Antibody Fv designs against a halobacterial DUF2267 protein

Target, a DUF2267 domain-containing protein from Halobacteria: MERESILDGIQRRATFDSRWEAERAVLATLRTLGEYVSEKQVDKLATRLPPQFGDALTERSGRSPRSYSVDGFVVRVAQREGHDVSTTEALVHVRATLATLADLDLQVELAEVRKQLPEEFETLFGTQGLRAE

Starting Fv, numbered sequentially along each chain: VH: EVQLVQSGAEVKKPGSSVKVSCKASGYTFRISVIHWVRQAPGQGLEWIGYIIPYFGFTKYAQKFQGRVTLTSDKSTSTAYMELSSLRSEDTAVYYCARLDFRLDAIAVWGQGTTVTVSS VL: DIQMTQSPSSLSASVGDRVTITCRASEHIYDKLSWYQQKPGKVPKLLIYNADNLYEGVPSRFSGSGSGTDFTLTISSLQPEDVATYYCQHGLVFSYTFGQGTRLEIK

All structures and outcomes here are computed predictions and may not reflect real binding.

1. In the light-chain L92H variant, predicted binding is weaker than in the parent, the best design so far (here the starting Fv). Leu92 in CDR-L3 lies against target Asp71. With histidine the Fv cannot be placed reliably, so there are no new contacts to compare, though a rigid, polar ring may fit this spot less well. Leu92 stays.

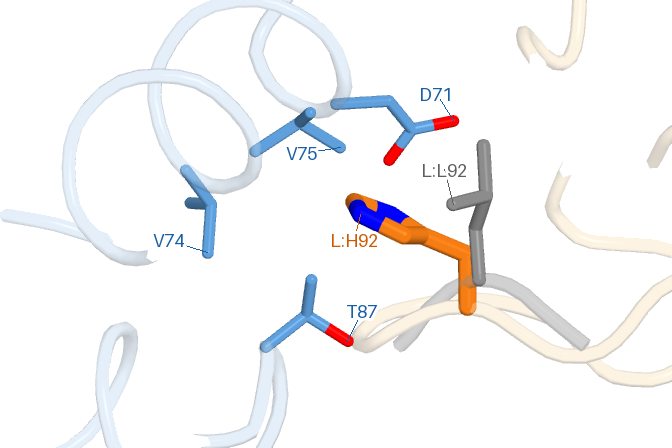
Light-chain L92H, with the old side chain in gray, the new one in orange, and target Asp71, Val74, Val75 and Thr87 in blue. Each close-up shows one of several predicted models, with close polar atoms joined by dashes; the text follows the consensus of the predictions, so the two can differ.

2. Heavy-chain R30S, F57S and F101K are modeled together, and they appear to impair binding. In the parent, Arg30 (CDR-H1) hydrogen-bonds to target Thr15, Phe57 (CDR-H2) rests on target Arg95, and Phe101 (CDR-H3) covers target Thr88 and Glu89. Removing two rings and a long side chain plausibly costs packing, but the new complex is uncertain and no single substitution can be blamed. None is kept.

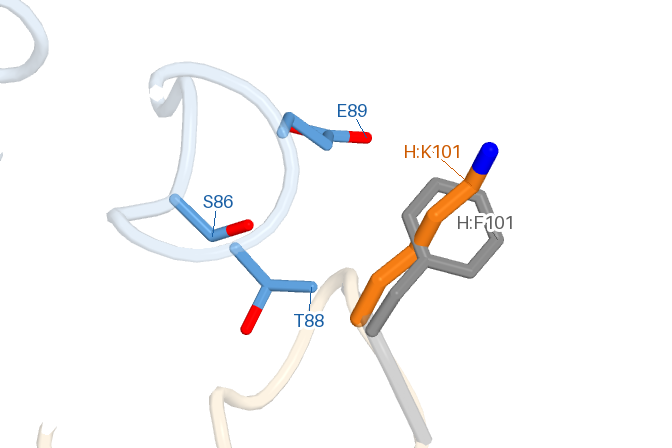
Heavy-chain F101K with target Ser86, Thr88 and Glu89.

3. Consider heavy-chain R30G and F55L with light-chain L92F, which together are expected to worsen binding. Glycine removes the side chain that reaches target Thr15. Leucine replaces a CDR-H2 ring lying on target Val92, Gly129 and Leu130, while phenylalanine adds bulk beside target Asp71. Any of these could matter, and no dependable structure emerges to separate them. The parent stands.

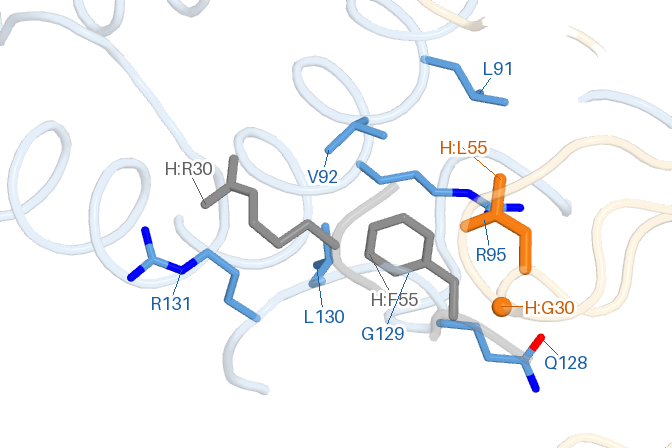
Heavy-chain F55L and R30G with target Val92, Arg95, Gly129, Leu130 and Arg131.

4. With light-chain K32S, the predicted hold on the target is weaker than the parent's. Lys32 in CDR-L1 only grazes target Thr87, yet the serine design has no well-defined binding position. So slight a contact does not explain the result. Lys32 is retained.

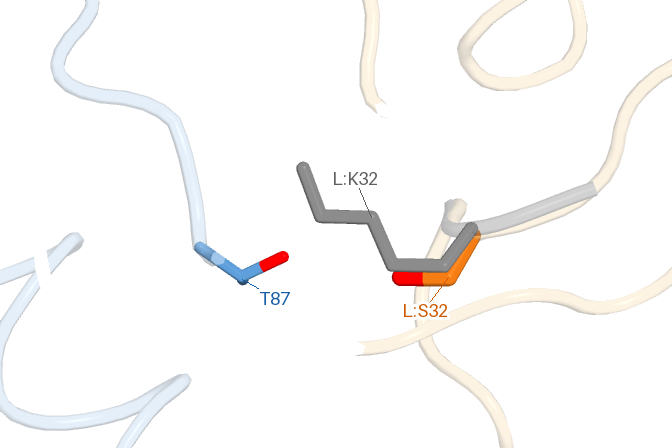
Light-chain K32S, overlaid on the parent's pose, with target Thr87.

5. This design models heavy-chain F55H with light-chain Y30H and F94Y, and binding appears to suffer. Heavy-chain Phe55 meets target Val92 and Leu130, and light-chain Tyr30 (CDR-L1) meets target Val75. Light-chain Phe94 (CDR-L3) sits among target Val70, Asp71, Val74, Leu91 and Thr123. More polar rings may suit these largely hydrophobic surfaces poorly, although the new arrangement is too uncertain to confirm that. All three are dropped.

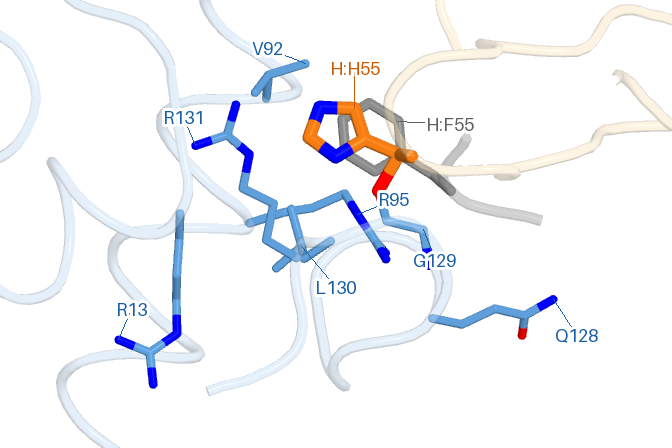
Heavy-chain F55H with target Val92, Gly129, Leu130 and Arg131.

6. Take heavy-chain R30T and F101Y with light-chain K32T, a combination predicted to worsen binding. Short threonines replace long, positive side chains near target Thr15 and Thr87, and the ring over target Thr88 and Glu89 gains a hydroxyl. The Fv has no convincing placement. Losing light-chain Lys32 may contribute, as design 4 suggests, but its share is not isolated. The parent is unchanged.

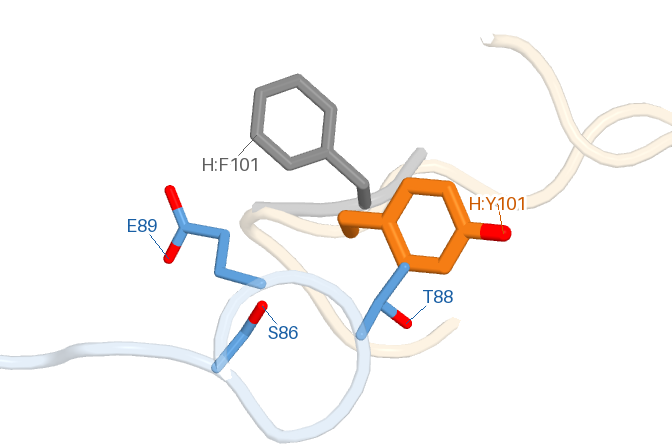
Heavy-chain F101Y, overlaid on the parent's pose, with target Ser86, Thr88 and Glu89.

7. In the heavy-chain I31M variant, computed binding is weaker than in the parent. Ile31 in CDR-H1 makes only glancing contact with target Val92, and the methionine's contacts cannot be assigned. The branched isoleucine might help shape the loop, but the contacts offer no explanation. Ile31 stays.

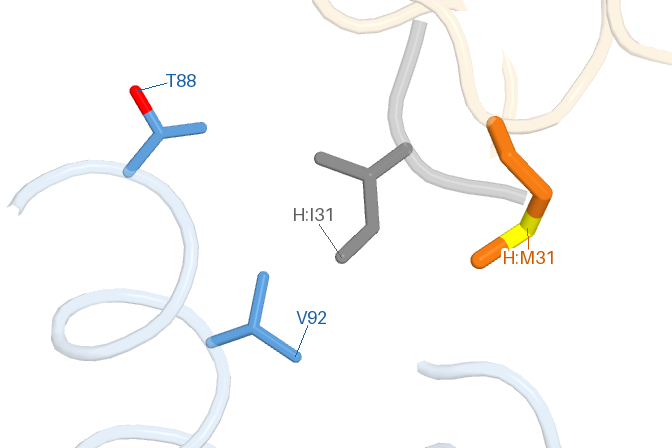
Heavy-chain I31M, overlaid on the parent's pose, with target Thr88 and Val92.

8. Modeled here are heavy-chain F55L and F101K with light-chain S95R, and they appear to impair binding. The heavy chain gives up rings against target Val92 and Thr88, while a long arginine replaces a CDR-L3 serine that just brushes target Asp71. The new positive charges could in principle pair with target Glu89 and Asp71, but no trustworthy complex shows this. The set is discarded.

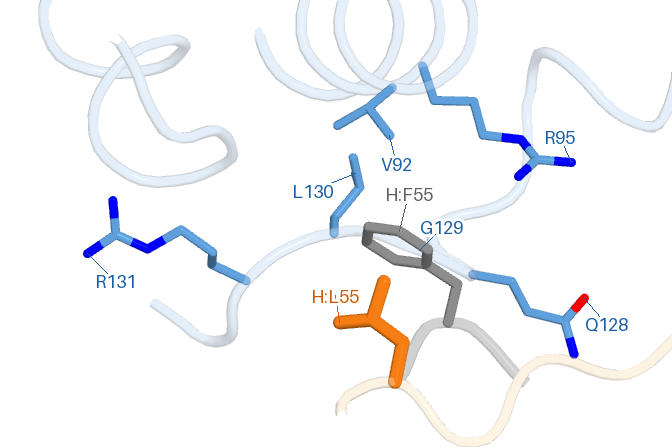
Heavy-chain F55L with target Val92, Arg95, Gly129 and Leu130.

9. Consider light-chain V93P, which is predicted to improve binding. Val93 in CDR-L3 touches target Thr87 and Leu91, whereas proline lies against target Asp71, Val74 and Thr87. Neighboring light-chain Phe94 also reaches target Leu124. Proline restricts the backbone and may hold the loop in a shape that fits this helical surface. This design becomes the parent.

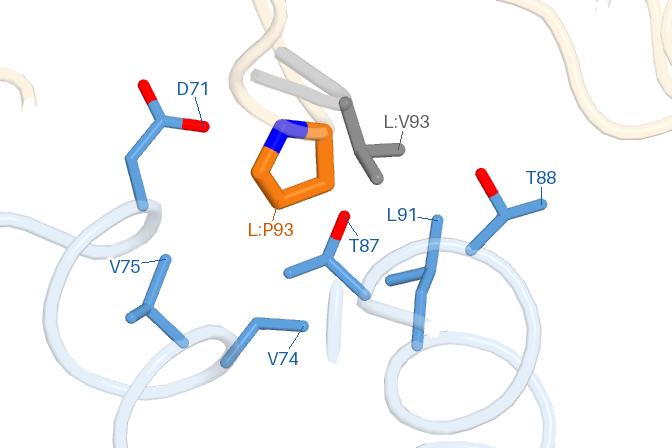
Light-chain V93P with target Asp71, Val74, Thr87 and Leu91.

10. With heavy-chain F55Y and L99T, predicted binding is stronger than in the parent. Tyr55 keeps the phenylalanine's contacts with target Val92 and Leu130, adds target Ala14, Gly129 and Arg131, and hydrogen-bonds to the backbone of target Thr15. In CDR-H3, Leu99 only skims target Thr88, and Thr99 has no consistent contact. The Fv shifts, and heavy-chain Arg30 gains salt bridges to target Asp17, Glu21 and Glu89. Meanwhile, heavy-chain Phe101 loses its backbone hydrogen bond to target Ser86, and light-chain Phe94 leaves target Val74. Both substitutions carry forward, though this design alone cannot divide the credit.

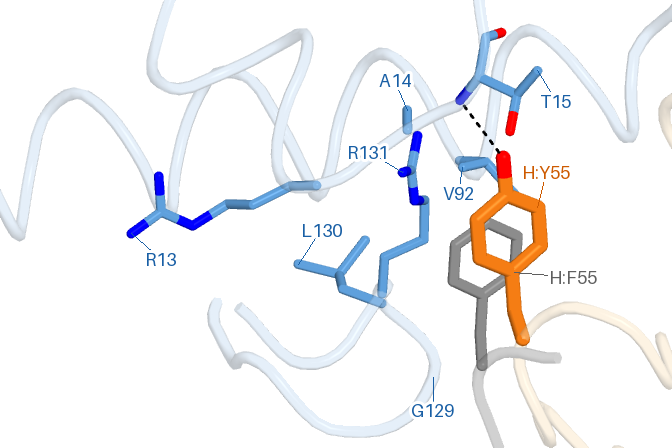
Heavy-chain F55Y with target Ala14, Thr15, Val92, Leu130 and Arg131.

11. The reversion heavy-chain Y55F is modeled alone, and it appears to weaken binding. Without the hydroxyl, the bond to target Thr15 disappears and the ring touches only target Val92 and Gly129. The salt bridges of heavy-chain Arg30 go too. New contacts, from heavy-chain Phe101 to target Glu89 and from light-chain Ser95 to target Asp71, evidently do not compensate. This supports a role for the tyrosine in design 10, perhaps in anchoring the shifted position. Tyr55 stays.

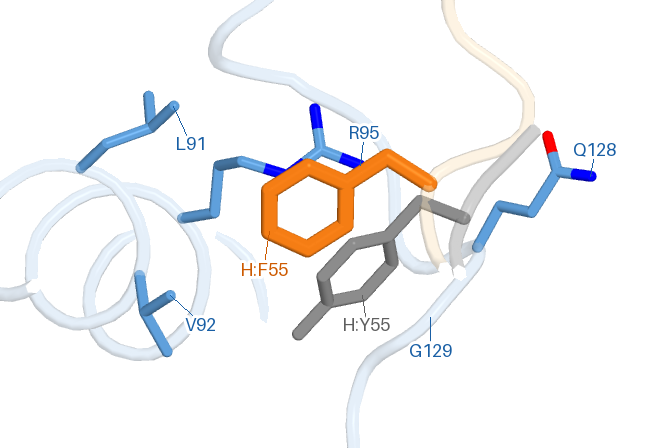
Heavy-chain Y55F, with the parent overlaid on the new pose, beside target Leu91, Val92, Arg95 and Gly129.

12. Take light-chain G91D, which is expected to improve binding. Gly91 in CDR-L3 has no lasting target contact, and aspartate only just reaches target Thr87, so the benefit is probably indirect. In CDR-H3, heavy-chain Arg102 now rests on target Val85, and heavy-chain Asp104 regains the starting Fv's hydrogen bonds to the backbone and side chain of target Thr88. Light-chain Pro93 loses contact with target Asp71. The aspartate may help position the neighboring heavy-chain loop. This is the new parent.

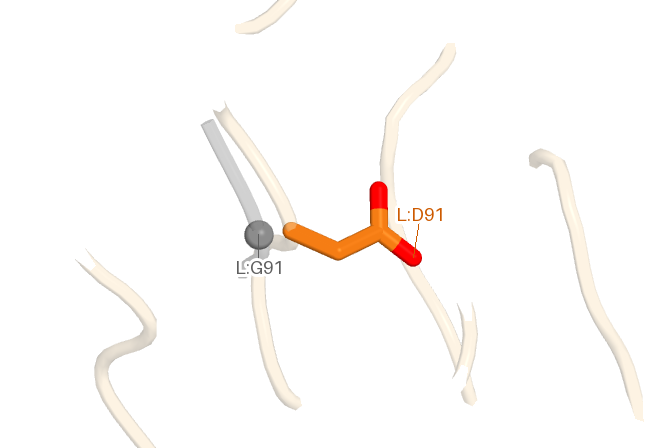
Light-chain G91D, with no target residue near enough to be drawn.

13. In the heavy-chain R30K variant, predicted binding is about as strong as in the parent. Arg30 lies against target Thr15 and forms salt bridges with target Asp17 and Glu89. Lysine holds no steady contact, and heavy-chain Ile31 also parts from target Glu89. The bridges may be worth little, as is common for charge pairs exposed to water. The parent keeps Arg30.

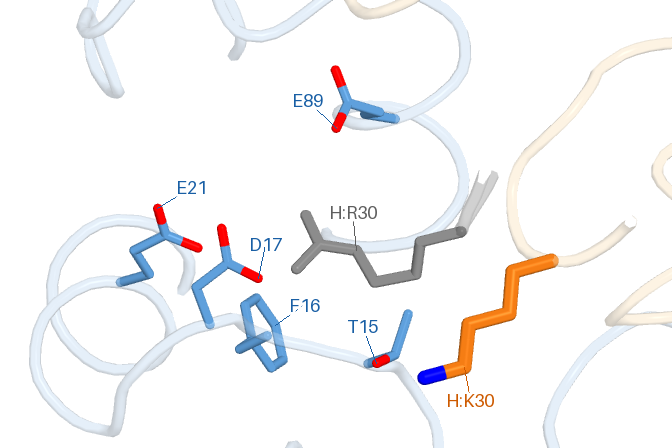
Heavy-chain R30K with target Thr15, Asp17, Glu21 and Glu89.

14. Light-chain H28Y and F94W are modeled together, and they appear to impair binding severely. His28 in CDR-L1 has no regular partner, whereas tyrosine reaches target Arg66. Trp94 retains most of the phenylalanine's contacts, including the backbone hydrogen bond, but trades packing against target Asp71 for target Leu124. Light-chain Lys32 settles on target Thr87, while heavy-chain Arg30 and Ile31 lose their packing on target Thr15 and Glu89, respectively. The larger ring may crowd its site and disturb the heavy chain's fit, but neither substitution is tested alone. Both are dropped.

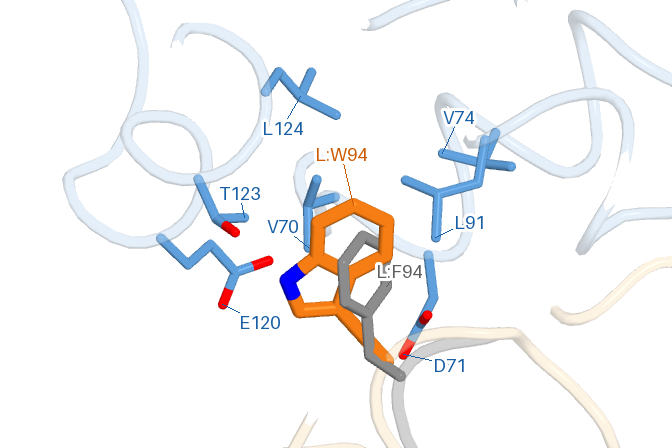
Light-chain F94W with target Val70, Asp71, Val74, Leu91, Thr123 and Leu124.

15. Consider heavy-chain V33N, which is predicted to leave binding much as it is. Val33 in CDR-H1 sits against target Thr88, and asparagine keeps that contact while adding a hydrogen bond. However, heavy-chain Arg30 loses target Thr15 and Asp17, and heavy-chain Ile31 loses target Glu89. These losses, or the cost of stripping water from an amide, may cancel the new bond. Val33 stays.

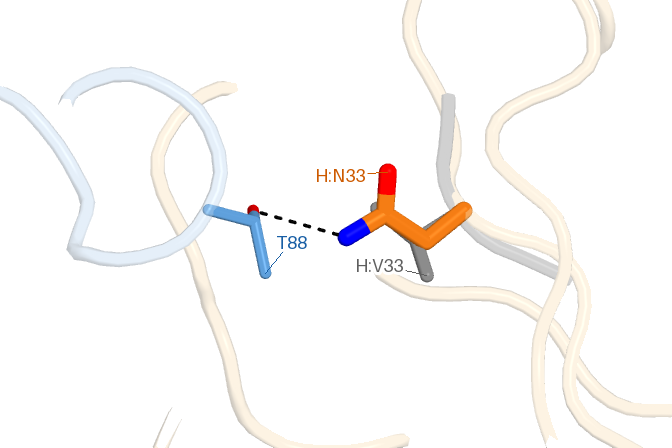
Heavy-chain V33N with target Thr88.

16. With heavy-chain R30K and F101K plus light-chain F94L, computed binding is stronger than in the parent. Heavy-chain Lys30 gives up the arginine's salt bridges and hydrogen-bonds to target Thr15, as heavy-chain Tyr54 loses its own bond there. Neither side chain at heavy-chain position 101 has a stable target contact, so F101K no longer removes the packing it does in designs 2 and 8. Light-chain Leu94 keeps all the ring's contacts except target Val74. In addition, the backbone of heavy-chain Gly56 bonds to target Gln128, and light-chain Pro93 reaches target Leu91. R30K alone changes little in design 13, so the gain probably involves one or both of the others. All three are kept.

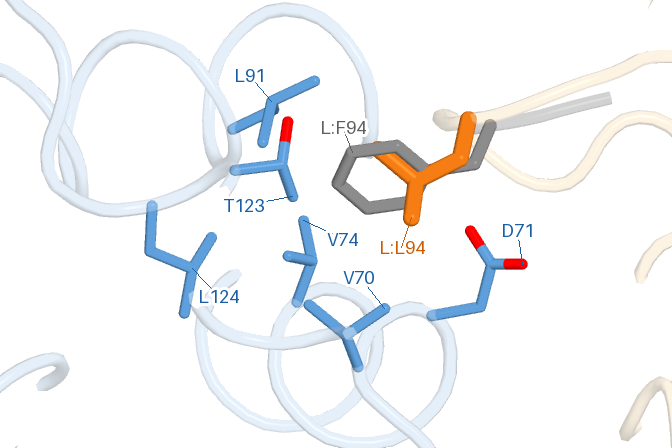
Light-chain F94L with target Val70, Asp71, Val74, Leu91 and Thr123.

Design 16 is the best overall and is predicted to bind far better than the starting Fv, with a confidently modeled interface. It carries heavy-chain R30K, F55Y, L99T and F101K, and light-chain G91D, V93P and F94L.

Final Fv: VH: EVQLVQSGAEVKKPGSSVKVSCKASGYTFKISVIHWVRQAPGQGLEWIGYIIPYYGFTKYAQKFQGRVTLTSDKSTSTAYMELSSLRSEDTAVYYCARTDKRLDAIAVWGQGTTVTVSS VL: DIQMTQSPSSLSASVGDRVTITCRASEHIYDKLSWYQQKPGKVPKLLIYNADNLYEGVPSRFSGSGSGTDFTLTISSLQPEDVATYYCQHDLPLSYTFGQGTRLEIK

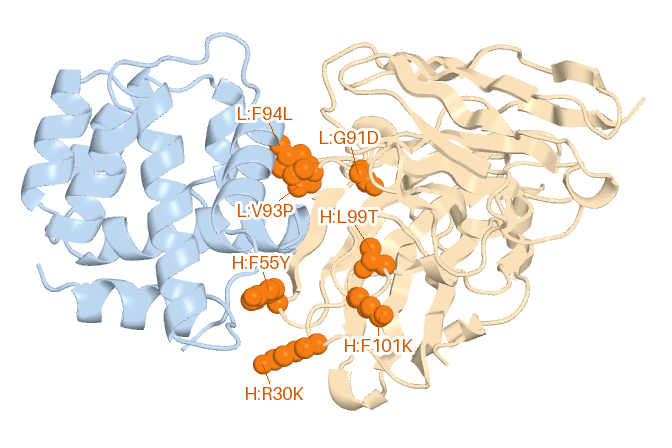
The final complex, with the target in pale blue, the Fv in pale orange and the side chains that differ from the start as orange spheres.

On the heavy chain, the predictions favor tyrosine at position 55, with its ring against target Val92 and Gly129 to Arg131 and its hydroxyl available to the backbone of target Thr15. Heavy-chain Asp104 supplies hydrogen bonds to target Thr87 and Thr88, Arg102 pairs with target Glu89, and Phe57 covers target Leu91 and Arg95, although the case for these three rests on contacts. Heavy-chain position 30 accepts arginine or lysine, and position 33 valine or asparagine.

On the light chain, they favor aspartate at 91, leucine over histidine at 92, and proline at 93. Position 94 appears to suit a moderately sized hydrophobic side chain, leucine or phenylalanine, against target Val70, Leu91 and Thr123, with its backbone bonded to target Asp71.

The predictions argue against removing the hydroxyl of heavy-chain Tyr55, and against assuming that lightly contacting residues such as heavy-chain Ile31 and light-chain Lys32 are free to change. Tryptophan or tyrosine at light-chain 94, and histidine or leucine at heavy-chain 55, also look unfavorable, though each appears only in combination with other substitutions.